The binder covered a largely helical surface of interleukin-7, where exposed methionine and isoleucine side chains lay among glutamates, with a hydrophobic stretch near the N-terminus alongside. Every structure and every effect on binding here was computed, and none was measured.

The target had this sequence: MYLYVLLACVSWVLESHSAPMKIVSGSTQDNHTAVCAEIEKELMADNVTYKGSFERPQNTSEELCYGKFIEGFISTLNNISTKHKNDWHIEKVCKNMRQLTKICPKLKLTGHNCITEKSNFSKFKEALQSVVISIEGWKSCKRIKGVL

The binder, a helical miniprotein of 80 residues, started as: MSALRSFERMSNRPLRNENEYALQFYRALMYLRRNPGEDEERVVMEIFQYILRVYRRMGSRRLLRRLIRRALLFLQSRRQ

Predicted structure:
Amino acid sequence: MYLYVLLACVSWVLESHSAPMKIVSGSTQDNHTAVCAEIEKELMADNVTYKGSFERPQNTSEELCYGKFIEGFISTLNNISTKHKNDWHIEKVCKNMRQLTKICPKLKLTGHNCITEKSNFSKFKEALQSVVISIEGWKSCKRIKGVL
Amino acid sequence: MSALRSFERMSNRPLRNENEYALQFYRALMYLRRNPGEDEERVVMEIFQYILRVYRRMGSRRLLRRLIRRALLFLQSRRQ
Repeated sequence: MYLYVLLACVSWVLESHSAPMKIVSGSTQDNHTAVCAEIEKELMADNVTYKGSFERPQNTSEELCYGKFIEGFISTLNNISTKHKNDWHIEKVCKNMRQLTKICPKLKLTGHNCITEKSNFSKFKEALQSVVISIEGWKSCKRIKGVL
Repeated sequence: MSALRSFERMSNRPLRNENEYALQFYRALMYLRRNPGEDEERVVMEIFQYILRVYRRMGSRRLLRRLIRRALLFLQSRRQ
């Protein structure tokens, strides 16, 4: 209990010394970090493995492809959720990824040559984690004018 | 414990960017989540020391916030 309070206090002190987000009271910009955090939470709770072949991004650092990669993740997770209805974590991850695309206009930007490759579930999940963590690291999900 | 000591050694290895540190930390937290039974005070202290070591190496307040967020999510997930 008190250790949670210690970490929270450190977080608040560091936030007060960092450049703040938008100063609009009572709102976060697009709340994409909260949605990404929910995805990360559900993935941490779920240690189930699935057999088969899954499409994963070849280059998880290709940010212009993240919109396409997220669409692929949603399609794959939806298929898994349909086959394995008792895995609530996968269903929640899928729902939160759909929410992420709704609130994050930056994901509507798509690059060319967004290459995927076949993999096992473990490597698919690693790619998904890497992409989500990178999106969480974006300062804003708003469309950036002059940069496509 | 050996799991917590492995966690410490991971934090001493330099990585290329902030996303790789955040990912490394997240995966280490997943490992701790799947291996319960560690003393909570010890777990929190090791997590805190990892965050401080990465901060000393990188000097990034932004990365520090990202690591603290994940630590808080992990600790909240252990309450239930």

Each candidate carried swaps in the binder and was compared with the reference, the best design up to that point.

We began with M30F, V44A and R65E. M30 had touched target M44, V44 had touched target L3, and R65 had formed a salt bridge with target E15. Together the swaps were predicted to destabilize the complex severely. No reliable binding geometry emerged, so the blame could not be divided.

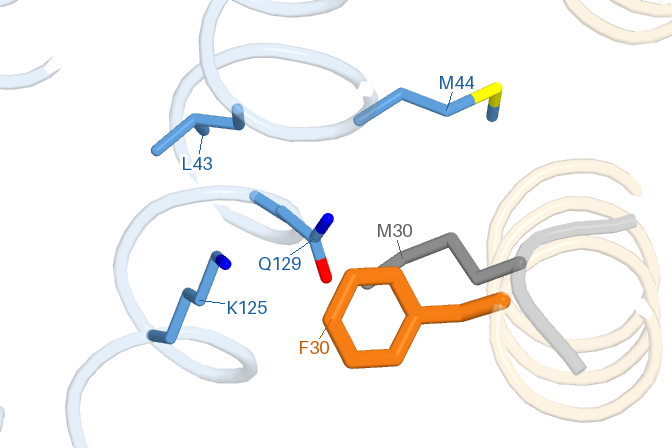
M30F is shown near target M44 and Q129, with the old side chain gray, the new one orange and target residues blue. In every panel, a dashed line is a polar contact in that particular model; the text follows the consensus of the predictions, so the two can differ.

R70L, in helix 4, replaced an arginine that paired with target E40 and E136 and leaned on I133. This candidate was expected to be a much weaker binder. Leucine still met I133, but both salt bridges vanished and the binder shifted, suggesting that positive charge mattered beside these glutamates.

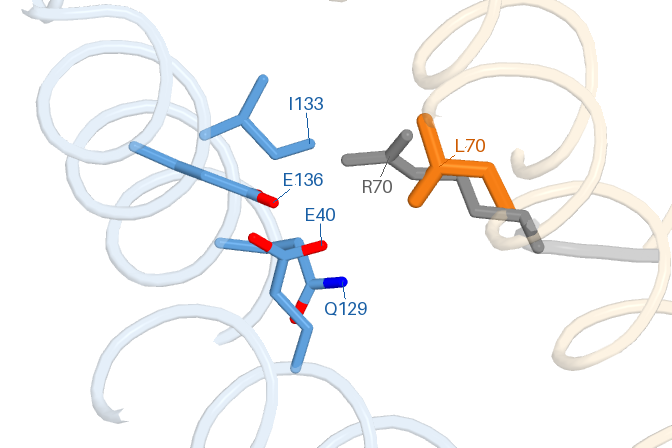
R70L is shown with target E40, I133 and E136.

F74L exchanged a ring resting against target M44 for a smaller, branched side chain. It was expected to reduce affinity sharply. The binder could no longer be placed with confidence; perhaps methionine needed the broad face of an aromatic ring.

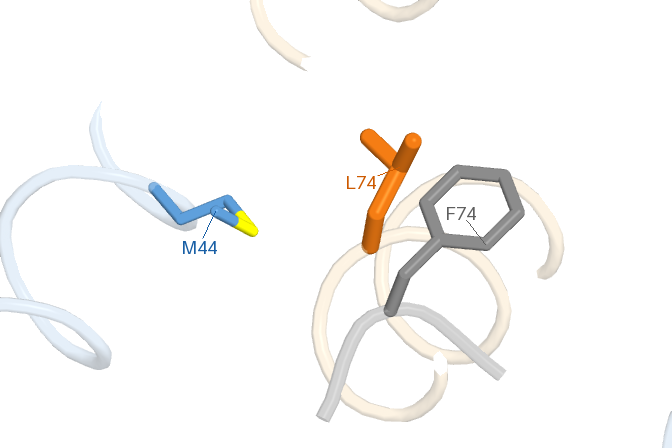
F74L is shown beside target M44.

Next came N19E, A22R and F74Y. In helix 2, N19 had contacted target S134 and A22 had grazed target I133, while F74 lay against target M44. Marked destabilization of the complex was predicted, with no dependable pose. New charges or the added hydroxyl may have been hard to accommodate.

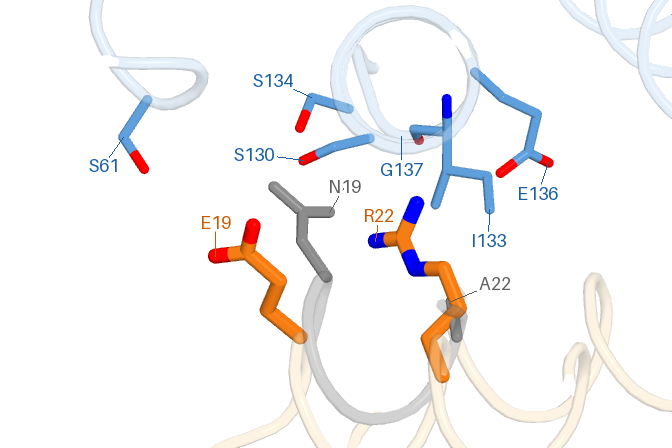
N19E and A22R are overlaid on the reference pose near target I133 and S134.

Another candidate combined R62Y, L64M and I68Y along helix 4. R62 had hydrogen-bonded to the backbone of target G137, while L64 and I68 met target L14 and S11, respectively. A far weaker binder was expected. Its placement was uncertain, leaving a lost hydrogen bond and excess bulk as possible causes.

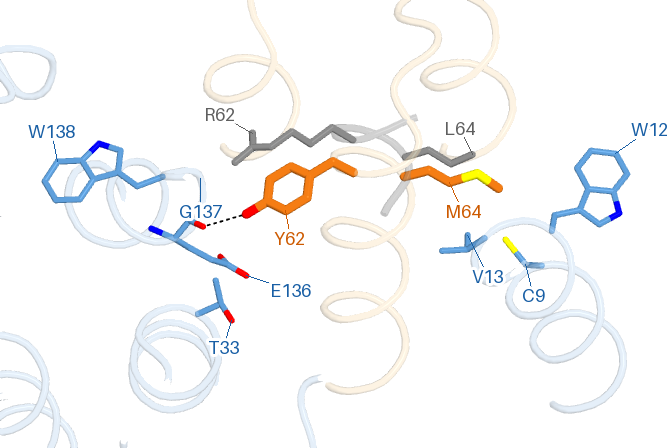
R62Y and L64M are shown with target W12, V13 and G137.

R65N, R66Y and I68M altered the same helix. On the target, R65 had paired with E15, R66 had engaged E136 and the backbone of I133, and I68 had touched S11. The set was expected to reduce affinity greatly. No trustworthy arrangement appeared, possibly because two glutamates lost arginine partners.

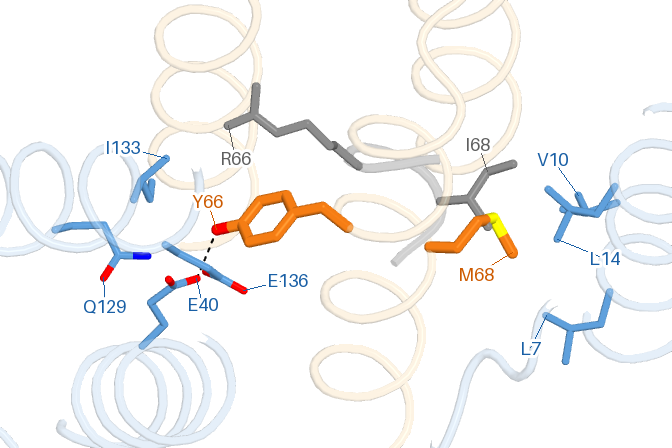
R66Y and I68M are shown with target V10, I133 and E136.

L73Q put a polar amide where leucine had only brushed target A37. The complex was predicted to be strongly destabilized, and its geometry was left unresolved. So faint a contact did not explain so large an effect.

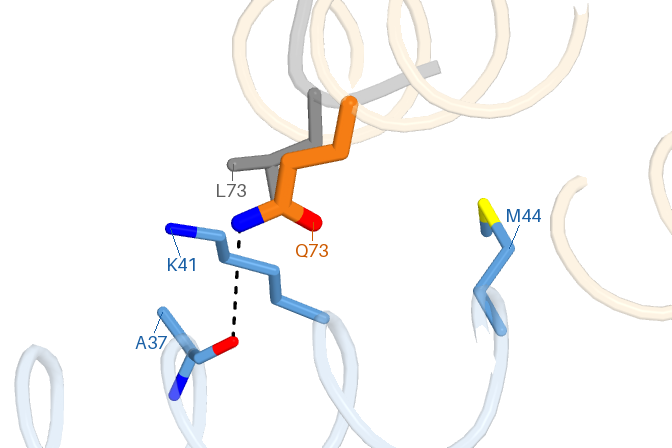
L73Q is shown near target A37, K41 and M44.

R62S shortened the arginine that reached the backbone of target G137 and lay along target K139. Affinity was expected to be much reduced. No convincing pose remained; serine could donate a hydrogen bond too, but probably lacked the reach.

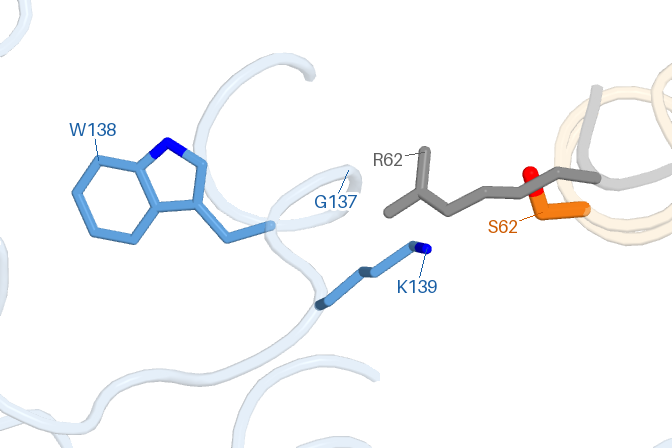
R62S is shown with target G137, W138 and K139.

R66M kept a long side chain where arginine had bonded to target E136 and the backbone of I133. It was predicted to destabilize the complex badly. New contacts could not be assigned, but length without charge or hydrogen-bond donors was apparently insufficient.

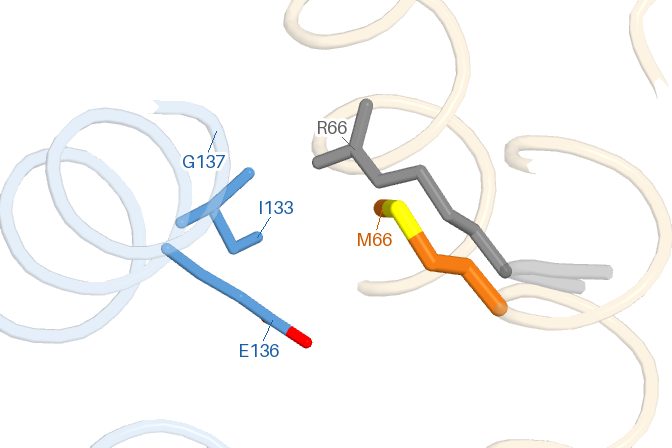
R66M is shown with target I133, E136 and G137.

Then came L23I, R27N and R70L. L23 had nestled against target Q129, S130 and I133, R27 had hydrogen-bonded to target E126 and Q129, and R70 had bridged target E40 and E136. The result was expected to be a far weaker binder. I23 retained S130 and I133, whereas N27 and L70 made only glancing contacts. Given its effect alone, R70L could have accounted for the decline.

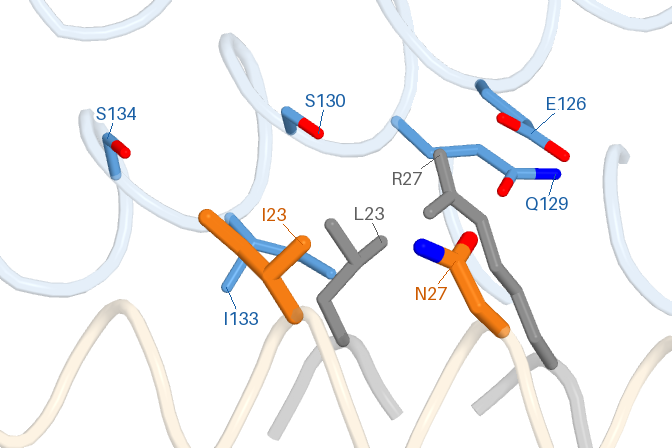
L23I and R27N are shown with target E126, Q129, S130 and I133.

S77L, near the end of helix 4, replaced a serine that scarcely reached target M44. This swap was predicted to stabilize the complex, and the candidate became the reference. Leucine settled against target M44 and A45, probably covering nonpolar surface that serine had left open. Elsewhere, binder R33 gained a hydrogen bond to the M44 backbone, and binder M45 and F48 met target L3 and L7.

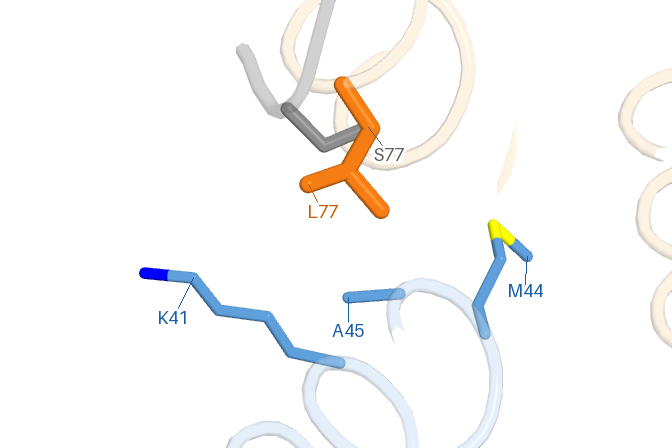
S77L is shown with target K41, M44 and A45.

Y26T, R62A and R69E were made on that background. Y26 had spanned target E40, M44, Q129 and I133, hydrogen-bonding to the backbones of the first two. R62 had held target G137 and K139, and R69 had touched target A37 and paired with E136. A steep reduction in affinity was expected. The binder shifted, T26 kept only Q129 and I133, and A62 and E69 found no lasting partner. Lost reach and a negative charge near E136 may both have contributed.

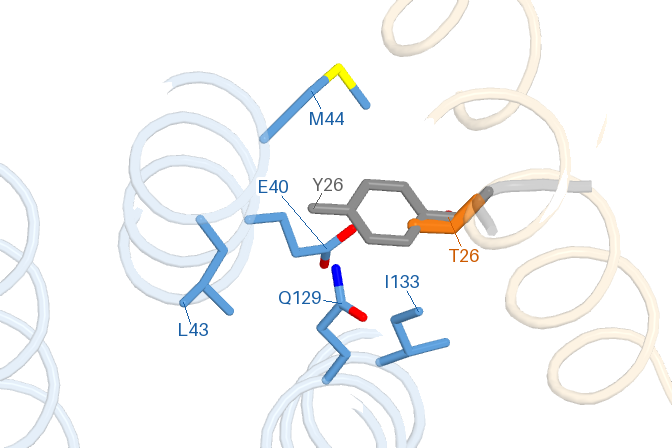
Y26T is shown among target E40, M44, Q129 and I133.

L23I, R27Q and Q76E followed. L23 had contacted target Q129, S130 and I133, R27 had bonded to the backbone of target E126, and Q76 had no regular partner. This combination was expected to enhance affinity, and all three swaps joined S77L in the reference. I23 kept S130 and I133, Q27 merely skimmed the target, and E76 stayed free. Binder L29 and M30 gained contacts with target M44 and L43, although other contacts disappeared, including the salt bridge from binder R69 to target E136. These changes did not clearly explain the gain, and no single swap could be credited.

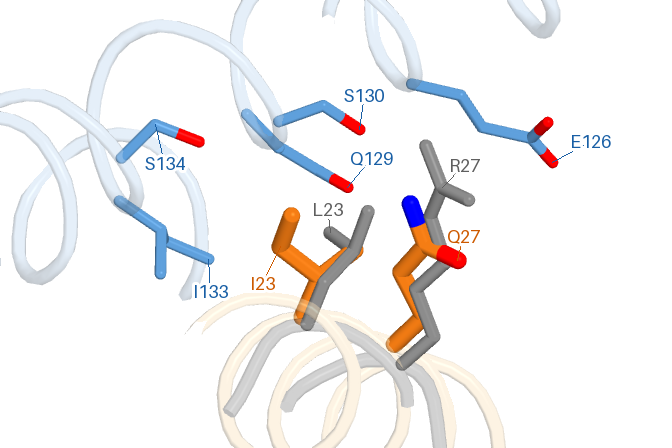
L23I and R27Q are shown with target E126, Q129, S130 and I133.

In the candidate carrying E18P, F74L and L75F, only F74 had been in steady contact beforehand, with target M44. Severe destabilization of the complex was predicted, and no credible pose emerged. Losing the ring at 74 may have sufficed, as it had earlier, though proline could also have disturbed helix 2.

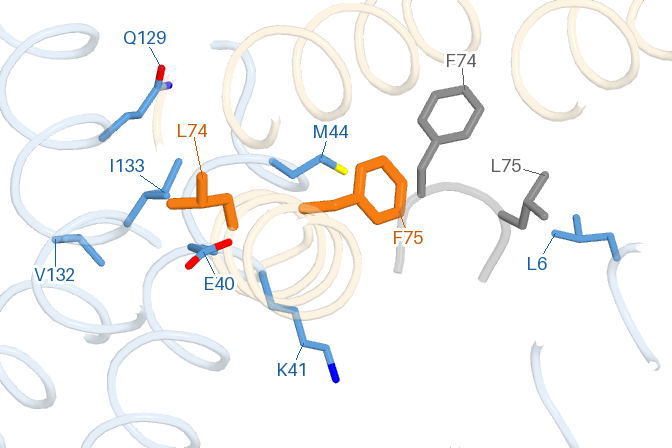
L75F and F74L are overlaid on the reference pose near target L6, K41 and M44.

E40V changed the binder's own E40, a helix 3 residue with no persistent target contact. Expected affinity was about the same, so the reference stood. Valine also stayed clear of the target, which probably explained the indifference.

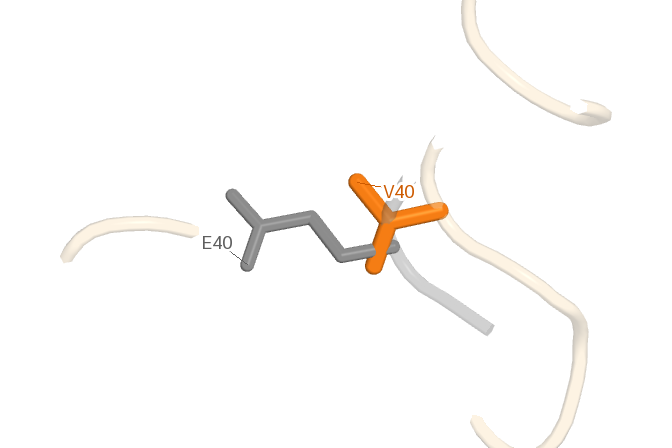
E40V is shown with no target residue near enough to draw.

M45I altered another helix 3 residue, one that no longer touched the target consistently. It was predicted to leave the stability of the complex essentially unchanged and was not kept. Isoleucine found no steady partner either, suggesting a peripheral position.

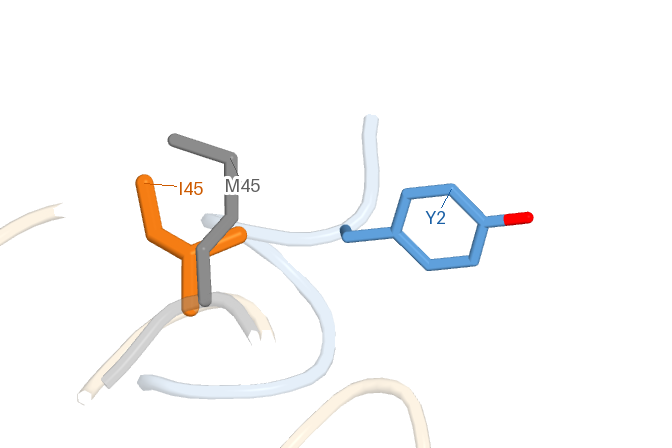
M45I is shown near target Y2.

I23T introduced a smaller, polar side chain where isoleucine met target S130 and I133. Neither a clearly stronger nor a clearly weaker binder was expected, and the reference kept I23. Threonine retained only S130, so this position's contact with I133 seemed dispensable.

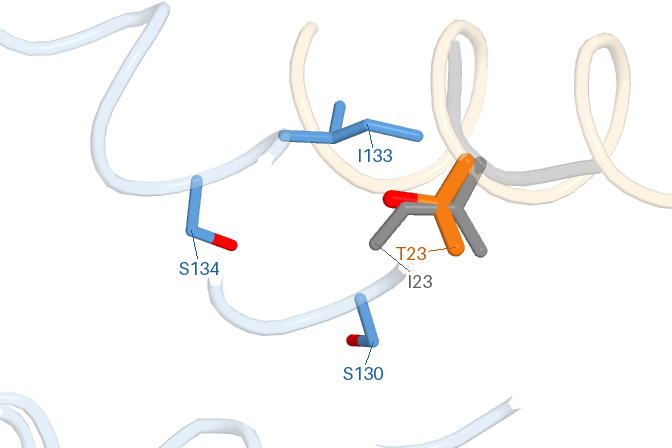
I23T is shown with target S130, I133 and S134.

R65Q removed the charge from an arginine that by then rested on target V13. Little change in affinity was predicted, and the reference was retained. Glutamine made no sustained contact, implying that the arginine had contributed little in this arrangement.

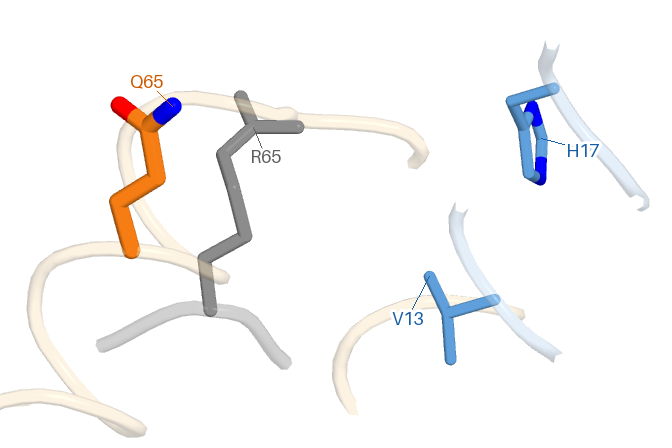
R65Q is shown near target V13 and H17.

The best design overall therefore carried L23I, R27Q, Q76E and S77L. It was expected to be a much stronger binder than the starting design, and its interface was modelled with confidence.

Its sequence was: MSALRSFERMSNRPLRNENEYAIQFYQALMYLRRNPGEDEERVVMEIFQYILRVYRRMGSRRLLRRLIRRALLFLELRRQ

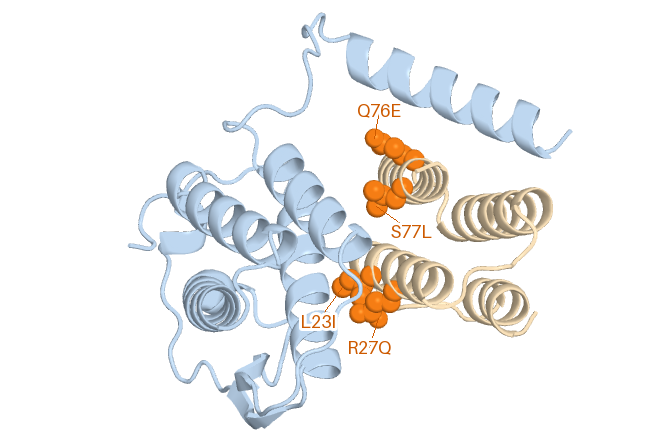
The whole final complex is shown with the target pale blue, the binder pale orange and side chains that differ from the start as orange spheres.

What, then, did this target want? The predictions favored a hydrophobic enclosure around target M44, with phenylalanine at binder position 74 and leucines at 73 and 77, joined from helix 2 by L29 and M30. Binder Y26 linked that patch to target I133, although it was never swapped alone. They also favored long, positive side chains along helix 4: R70 between target E40 and E136, R66 at target E136 and the I133 backbone, and R62 at the backbone of target G137.

Binder positions 23, 40, 45 and 65 tolerated the single swaps tried. What the predictions argued against was replacing any of those three arginines with a neutral residue, shrinking the ring at 74, or making position 73 polar beside the target's exposed methionine.